Biochemist: How does an antibody grip a largely helical surface where greasy side chains lie among charged ones that prefer water? The target is antibiotic biosynthesis monooxygenase from an Acidobacteriota bacterium.

Target: MFIVLYRWRVNSNLEQQFIENWLARTTYFLEKYDSLGSRLHRGSDGIWYSYAQWKSAEQREEAFESELNKISEARQKMQEAIEESLPEIQLETVSDFLILP

Starting antibody Fv: VH: QVQLQESGPGLVKPSETLSLTCTVSGYSSSSLYTDGWIRQPPGKGLEWIGSIFSNGIAFYNPSLKTRVTISVDTSKNQFSLKLSSVTAADTAVYYCARISLLNMIRRDEDSEPSDIWGQGTMVTVSS VL: QSALTQPPSASGSPGQSVTISCTGTSSDIGNYYGVSWYQQHPGKAPKLMIYEVSKRPSGVPDRFSGSKSGNTASLTVSGLQAEDEADYYCSSQGRYIRLVFGGGTKLTVL

Here is the predicted structure of the unmutated complex.
Amino acid sequence: MFIVLYRWRVNSNLEQQFIENWLARTTYFLEKYDSLGSRLHRGSDGIWYSYAQWKSAEQREEAFESELNKISEARQKMQEAIEESLPEIQLETVSDFLILP
Amino acid sequence: QVQLQESGPGLVKPSETLSLTCTVSGYSSSSLYTDGWIRQPPGKGLEWIGSIFSNGIAFYNPSLKTRVTISVDTSKNQFSLKLSSVTAADTAVYYCARISLLNMIRRDEDSEPSDIWGQGTMVTVSS
Amino acid sequence: QSALTQPPSASGSPGQSVTISCTGTSSDIGNYYGVSWYQQHPGKAPKLMIYEVSKRPSGVPDRFSGSKSGNTASLTVSGLQAEDEADYYCSSQGRYIRLVFGGGTKLTVL
Repeated sequence: MFIVLYRWRVNSNLEQQFIENWLARTTYFLEKYDSLGSRLHRGSDGIWYSYAQWKSAEQREEAFESELNKISEARQKMQEAIEESLPEIQLETVSDFLILP
Repeated sequence: QVQLQESGPGLVKPSETLSLTCTVSGYSSSSLYTDGWIRQPPGKGLEWIGSIFSNGIAFYNPSLKTRVTISVDTSKNQFSLKLSSVTAADTAVYYCARISLLNMIRRDEDSEPSDIWGQGTMVTVSS
Repeated sequence: QSALTQPPSASGSPGQSVTISCTGTSSDIGNYYGVSWYQQHPGKAPKLMIYEVSKRPSGVPDRFSGSKSGNTASLTVSGLQAEDEADYYCSSQGRYIRLVFGGGTKLTVL
């Protein structure tokens, strides 16, 4: 399993555009590449976070190469809403104790 | 106010492609949504076929995925359905709809979704 | 395929209350809030009555209410009126963006 935390500063006037295009990209990765899903969060520090799970780093690379050819508009419109992309953080799960509601 | 209207042939021969268009008129809501197709065989329930984002990304009911294409033409305010290799089982009323995404997005604002449905068009698959 | 199960029929007398169930799984109803209910009169398109489990759109009477417990959502129609006689469908847009409907319940007002 390959886990990535993405971090962005988002233009407050374009939050709806950011969310819509993030959702469209996430849907594409679920449908075409069987990604393990993701969650989008608005942090209290003003940073937006996306926790994403993939089967492997190779799967994610293949999905992003396909994105360049197939859904470049959604990527572009999401990027238009981003003021700053912070470095991604790769995560290793050490213990899983989440309780689903 | 947004309105949706289905158009296309009411009769399609077996093995051919069913093709429908939905025309969107009026002002678009600022709500998050997708445009999609739902069908209802005579005397039976509703079945979601698929939906499309404004940027052209489509997603489909897995049971129909191999036979369905949904497309959008923003210059004409239209979106379309093509369902290939039809049989009598594809006889139904076909609705186009604008489907709210508010159920998937946590919001602090007091807003409500407005799903908008066309009036439906009957498509019969018969030789 | 329908992933949501509804009773095929329900009935009540004018002024009574009727509850219609919609049973799914943890992936659609149990863990998520994307549950909606639609009313459909014969020959008409479906009308949204309940969204987000229990919220009513403007113009829907408060005698229509929704809830869920576990993997089962419920629509309650109180103070039944003749015009409430219709088909009722639940839907879910849970973890997956895909829309899933129940099989429908025909509500008869006696």

Structural biologist: However plausible, the structures and binding effects here are computed, not measured. Numbering is sequential along each chain; antibody residues carry VH or VL, and the rest are the target's.

Biochemist: Does VH Y33->F/N55->R make the antibody stick better?

Structural biologist: No, predicted binding worsens. VH Y33 has no steady contact, while VH N55 grazes N21, A24, E73 and A74. The mutant cannot be placed reliably, and neither mutation can be blamed alone.

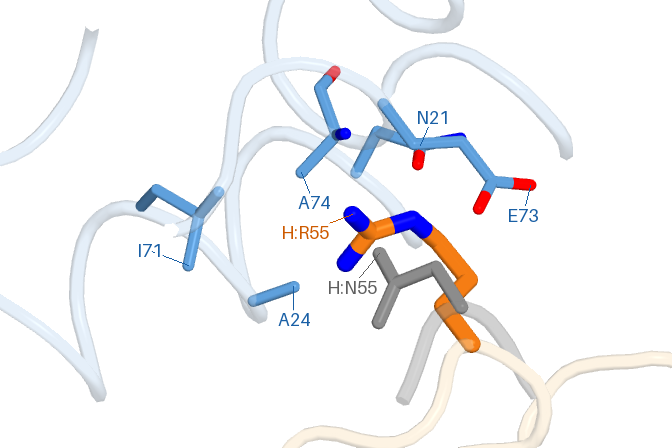
VH N55->R near N21, A24, E73 and A74, with the old side chain gray, the new orange and target residues blue. In every panel, a dashed line is a polar contact in that particular model; some don't hold up in repeat predictions, and the text doesn't count them.

Biochemist: Would binding suffer with VH Y33->L?

Structural biologist: No, it is expected to hold steady. Neither residue engages the target consistently. Ties leave the parent sequence, our best so far, unchanged.

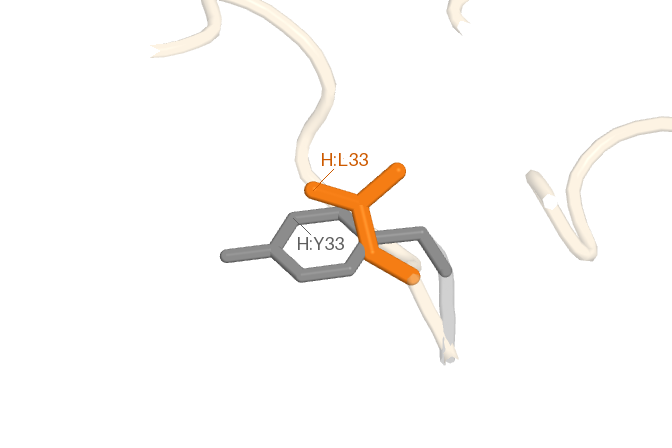
VH Y33->L, with no target residue close enough to draw.

Biochemist: Which binds more tightly, VH F53->V/N55->Y or the parent sequence?

Structural biologist: The parent sequence, by prediction. VH F53 rests on L23, A24 and T27. Valine may underfill that patch, or tyrosine may crowd VH position 55, but the mutant's placement is uncertain.

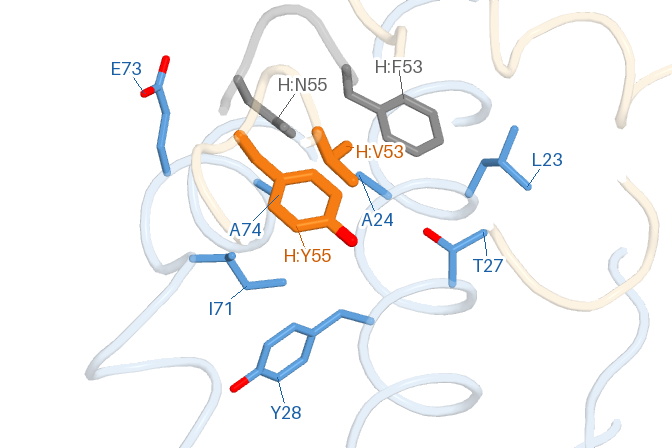
VH F53->V/N55->Y near L23, A24, T27, E73 and A74.

Biochemist: True or false: VL R95->L/I97->L boosts affinity.

Structural biologist: True, computed affinity rises, and this becomes the parent sequence. VL position 95 loses a faint contact with L36, and VL position 97 still skims T27, so the contacts don't explain the gain.

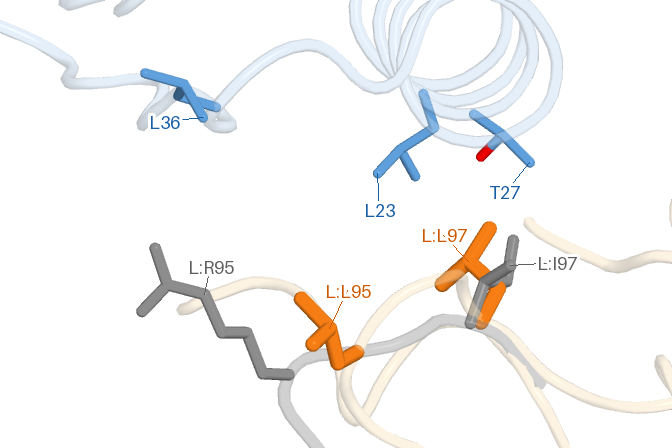
VL R95->L/I97->L near L23, T27 and L36.

Biochemist: Does VH S31->F improve binding?

Structural biologist: No, modelled binding weakens. The serine just reaches Q16. A bulky ring may fit that polar spot poorly, though no dependable pose confirms it.

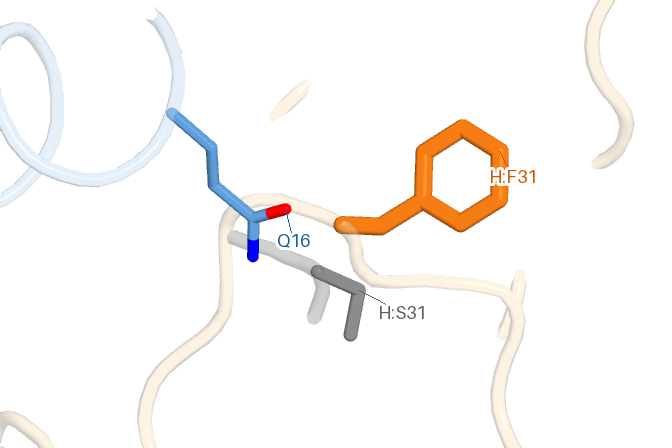
VH S31->F beside Q16.

Biochemist: Would VH I57->F hurt binding?

Structural biologist: Yes, the predicted loss is large. The isoleucine nestles against A24, Y28 and I71, whereas the mutant has no convincing placement. A rigid ring probably mismatches that surface.

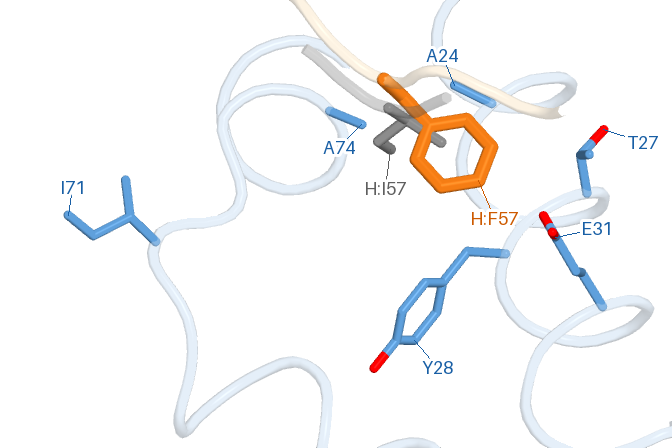
VH I57->F near A24, Y28 and I71.

Biochemist: Which holds tighter, VH I57->T or the parent sequence?

Structural biologist: The parent sequence is predicted to. Threonine keeps the branching but is shorter and polar, and its pose is unresolved. I infer that A24, Y28 and I71 need both nonpolar surface and a matching shape.

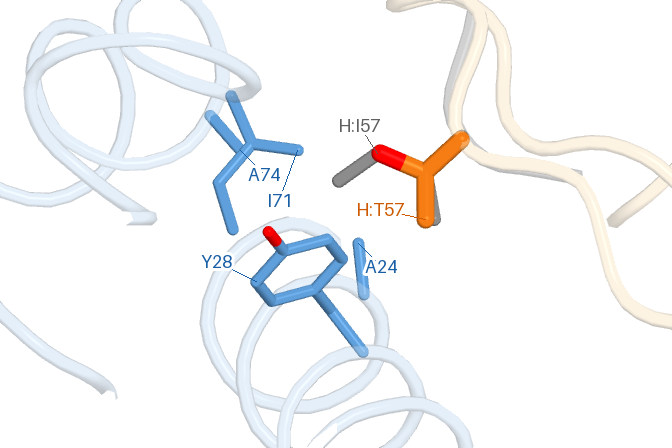
VH I57->T laid onto the earlier pose, near A24, Y28 and I71.

Biochemist: True or false: VH F59->L/Y60->W raises affinity.

Structural biologist: False; computed affinity falls sharply. VH F59 lies against T27 and VH Y60 brushes E31. With no trustworthy mutant pose, either the lost ring or the added bulk could be responsible.

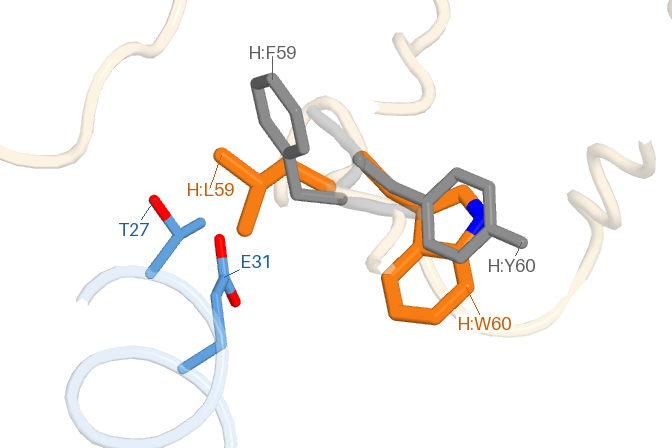
VH F59->L/Y60->W laid onto the earlier pose, near T27 and E31.

Biochemist: In your view, does VL Q93->R/L95->R strengthen binding?

Structural biologist: Yes, predicted binding improves, and both mutations carry forward. Unlike the leucine, the restored VL R95 hydrogen-bonds to the L30 backbone and forms a salt bridge with D34, although VH K65 loses its bridge to E31. VL position 93 has no steady contact either way, but could contribute indirectly.

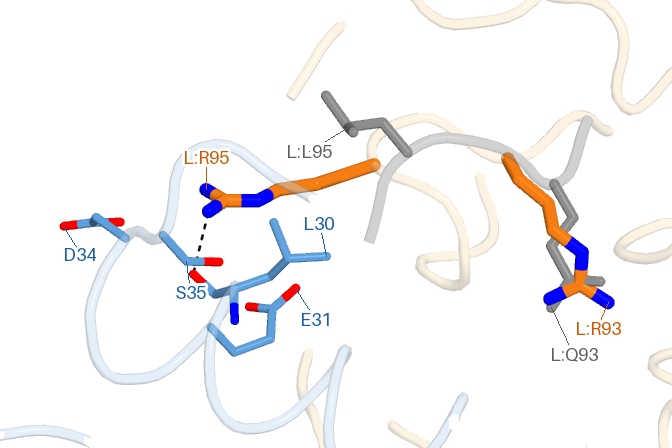
VL Q93->R/L95->R near L30, E31 and D34.

Biochemist: Would binding suffer with VH L32->N/VL G30->W?

Structural biologist: Yes, in the prediction. VH L32 covers Q16, I19 and E20; asparagine only grazes Q16 and E20. VL position 30 still skims P101. The pose shifts, VL R95 loses its bonds to L30 and D34, and VH K65 engages E31. Either mutation could drive that.

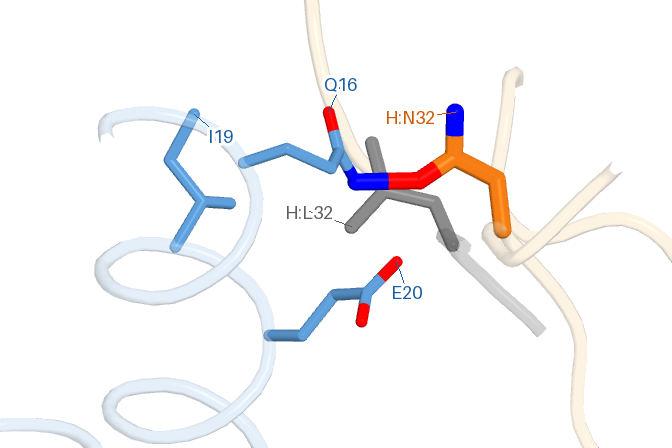
VH L32->N near Q16, I19 and E20.

Biochemist: Compare VH S31->G/VL Y32->F with the parent sequence: which binds better?

Structural biologist: Neither; they are modelled as equivalent, so the parent sequence stays. VH position 31 loses its hydrogen bond to Q16, and VL position 32 its packing against P101, suggesting both contacts are dispensable.

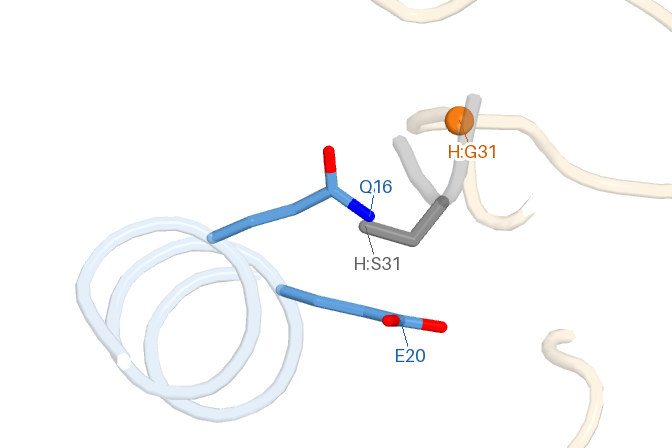
VH S31->G near Q16 and E20.

Biochemist: True or false: VH F53->H increases affinity.

Structural biologist: False; predicted affinity drops steeply, and no reliable pose emerges. Histidine is aromatic but smaller and more polar, so the L23, A24 and T27 patch seems to want a full hydrophobic ring.

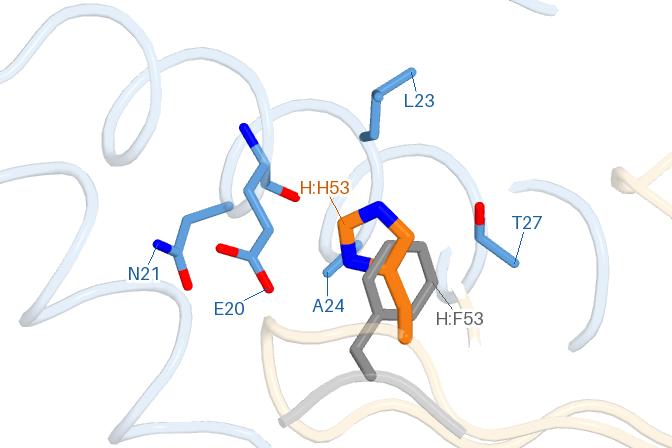
VH F53->H laid onto the earlier pose, near L23, A24 and T27.

Biochemist: Does VL Y96->G tighten the grip?

Structural biologist: Yes, computed binding improves, giving a new parent sequence. Tyrosine presses on L30; glycine hardly reaches it, and VL R95 packs there instead. Close packing from VL position 96 may therefore be unhelpful.

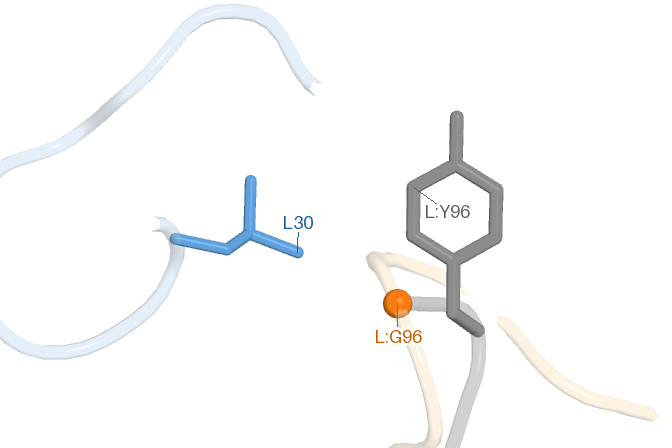
VL Y96->G beside L30.

Biochemist: Would VH N55->S weaken binding?

Structural biologist: No, it is actually predicted to improve, and serine is kept. The hydrogen bond to N21 goes, packing against E73 and A74 remains, and VH S31 gains a hydrogen bond to Q16. Perhaps a smaller residue seats more easily.

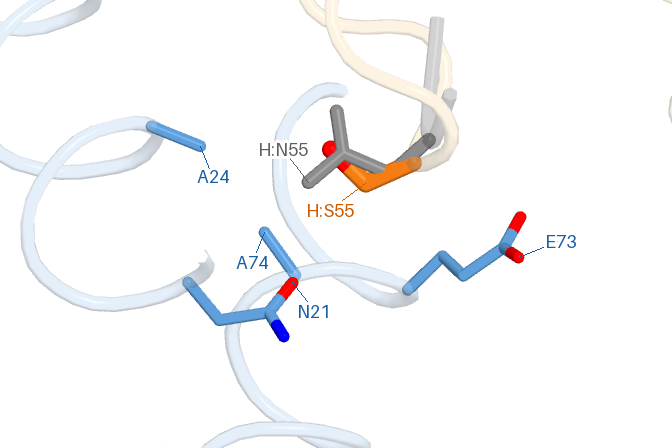
VH N55->S near N21, E73 and A74.

Biochemist: Which binds more tightly, VH S54->K or the parent sequence?

Structural biologist: Neither, by prediction, so serine stays. Its hydrogen bond to E20 gives way to glancing contacts with E20 and E73; lysine forms no salt bridge despite the nearby acids.

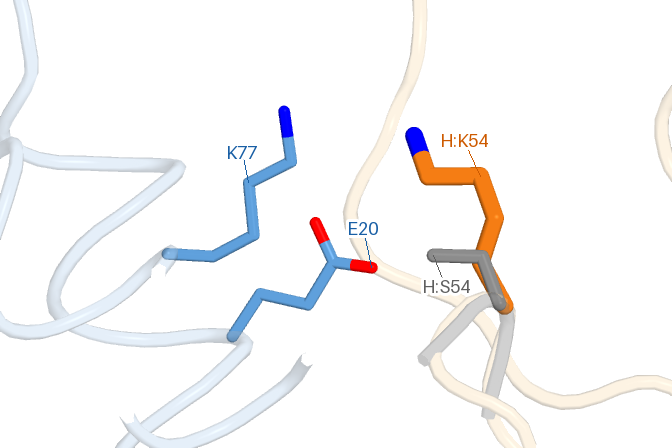
VH S54->K near E20 and K77.

Biochemist: True or false: VL G96->Y/L97->Q boosts affinity.

Structural biologist: False; modelled affinity declines. Where contacts were faint, tyrosine packs against L30 and hydrogen-bonds to D34, and glutamine hydrogen-bonds to T27. VH K65 also bridges to E31. But VL R95 loses its L30 packing and D34 salt bridge, which may outweigh those additions.

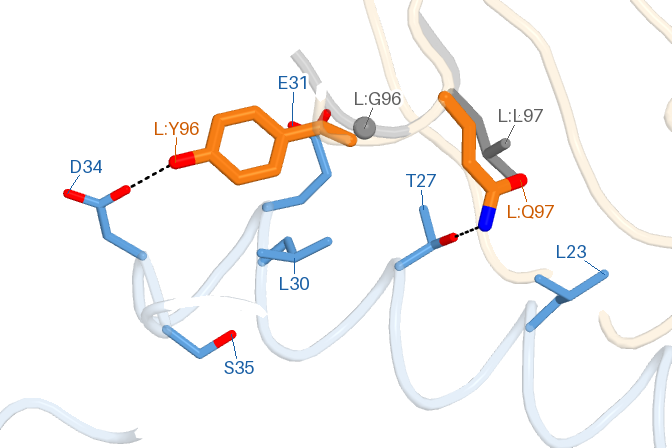
VL G96->Y/L97->Q near T27, L30 and D34.

Biochemist: Does VH S55->V/E109->L make the design stick better?

Structural biologist: No, expected binding stays level, and neither is kept. Valine retains E73 and A74 and adds K77, while VH position 109 remains unengaged. VH I105 gains packing against I19, perhaps offsetting hydrogen bonds lost from VH S31 to Q16 and VH S54 to E20.

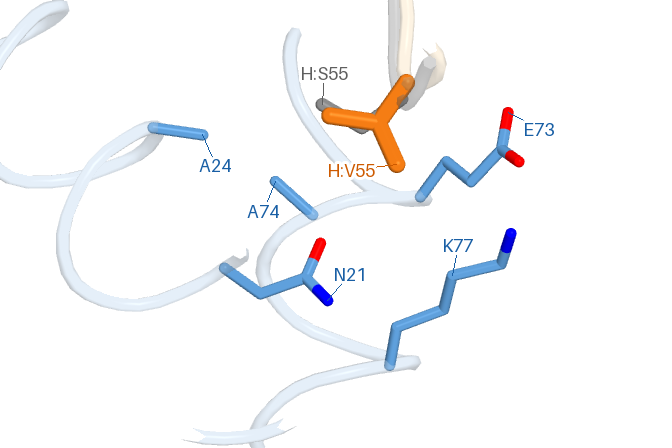
VH S55->V near E73, A74 and K77.

Biochemist: Would binding suffer with VH S55->R/VL G96->P?

Structural biologist: Yes, severely, according to the prediction. Arginine adds a hydrogen bond to N21 and a salt bridge with E73, proline presses on L30, and VL L97 settles against T27. Yet VH L32 loses I19 and VH F53 loses T27. That disturbed packing may be the cost, though neither mutation is isolated.

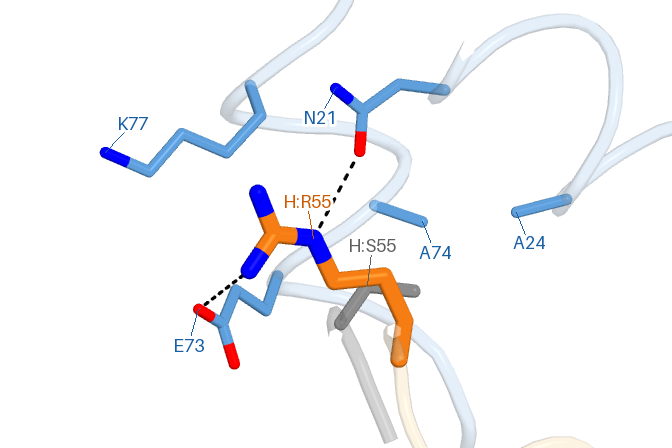
VH S55->R near N21, E73 and A74.

Biochemist: Which design comes out best overall?

Structural biologist: The one carrying VH N55->S and VL Q93->R/Y96->G/I97->L. Its interface is confidently modelled, and it is predicted to bind far better than the start.

Final design: VH: QVQLQESGPGLVKPSETLSLTCTVSGYSSSSLYTDGWIRQPPGKGLEWIGSIFSSGIAFYNPSLKTRVTISVDTSKNQFSLKLSSVTAADTAVYYCARISLLNMIRRDEDSEPSDIWGQGTMVTVSS VL: QSALTQPPSASGSPGQSVTISCTGTSSDIGNYYGVSWYQQHPGKAPKLMIYEVSKRPSGVPDRFSGSKSGNTASLTVSGLQAEDEADYYCSSRGRGLRLVFGGGTKLTVL

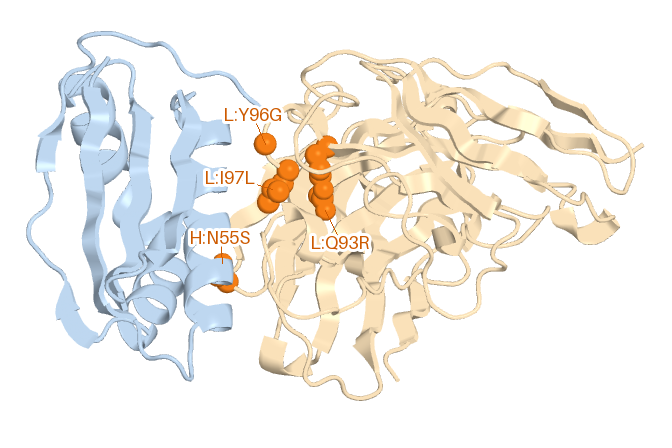
The final complex, with the target pale blue, the antibody pale orange and side chains that differ from the start as orange spheres.

Biochemist: What does this target want from a binder?

Structural biologist: The predictions favor a hydrophobic center from CDR-H2: VH F53 on L23, A24 and T27, and VH I57 on A24, Y28 and I71. VH L32 and VH F59 extend that packing, though the evidence for them comes from paired mutations. At the acidic edge, the favored design pairs VL R95 with D34 and VL R98 with E31, with glycine at VL position 96. A compact residue, serine or perhaps valine, suits VH position 55 against E73 and A74.

They argue against polar replacements at VH positions 53 and 57, phenylalanine at VH positions 31 and 57, and tyrosine at VL position 96. New hydrogen bonds and salt bridges appear to be a poor trade when the central packing or the VL R95 contacts are lost along the way.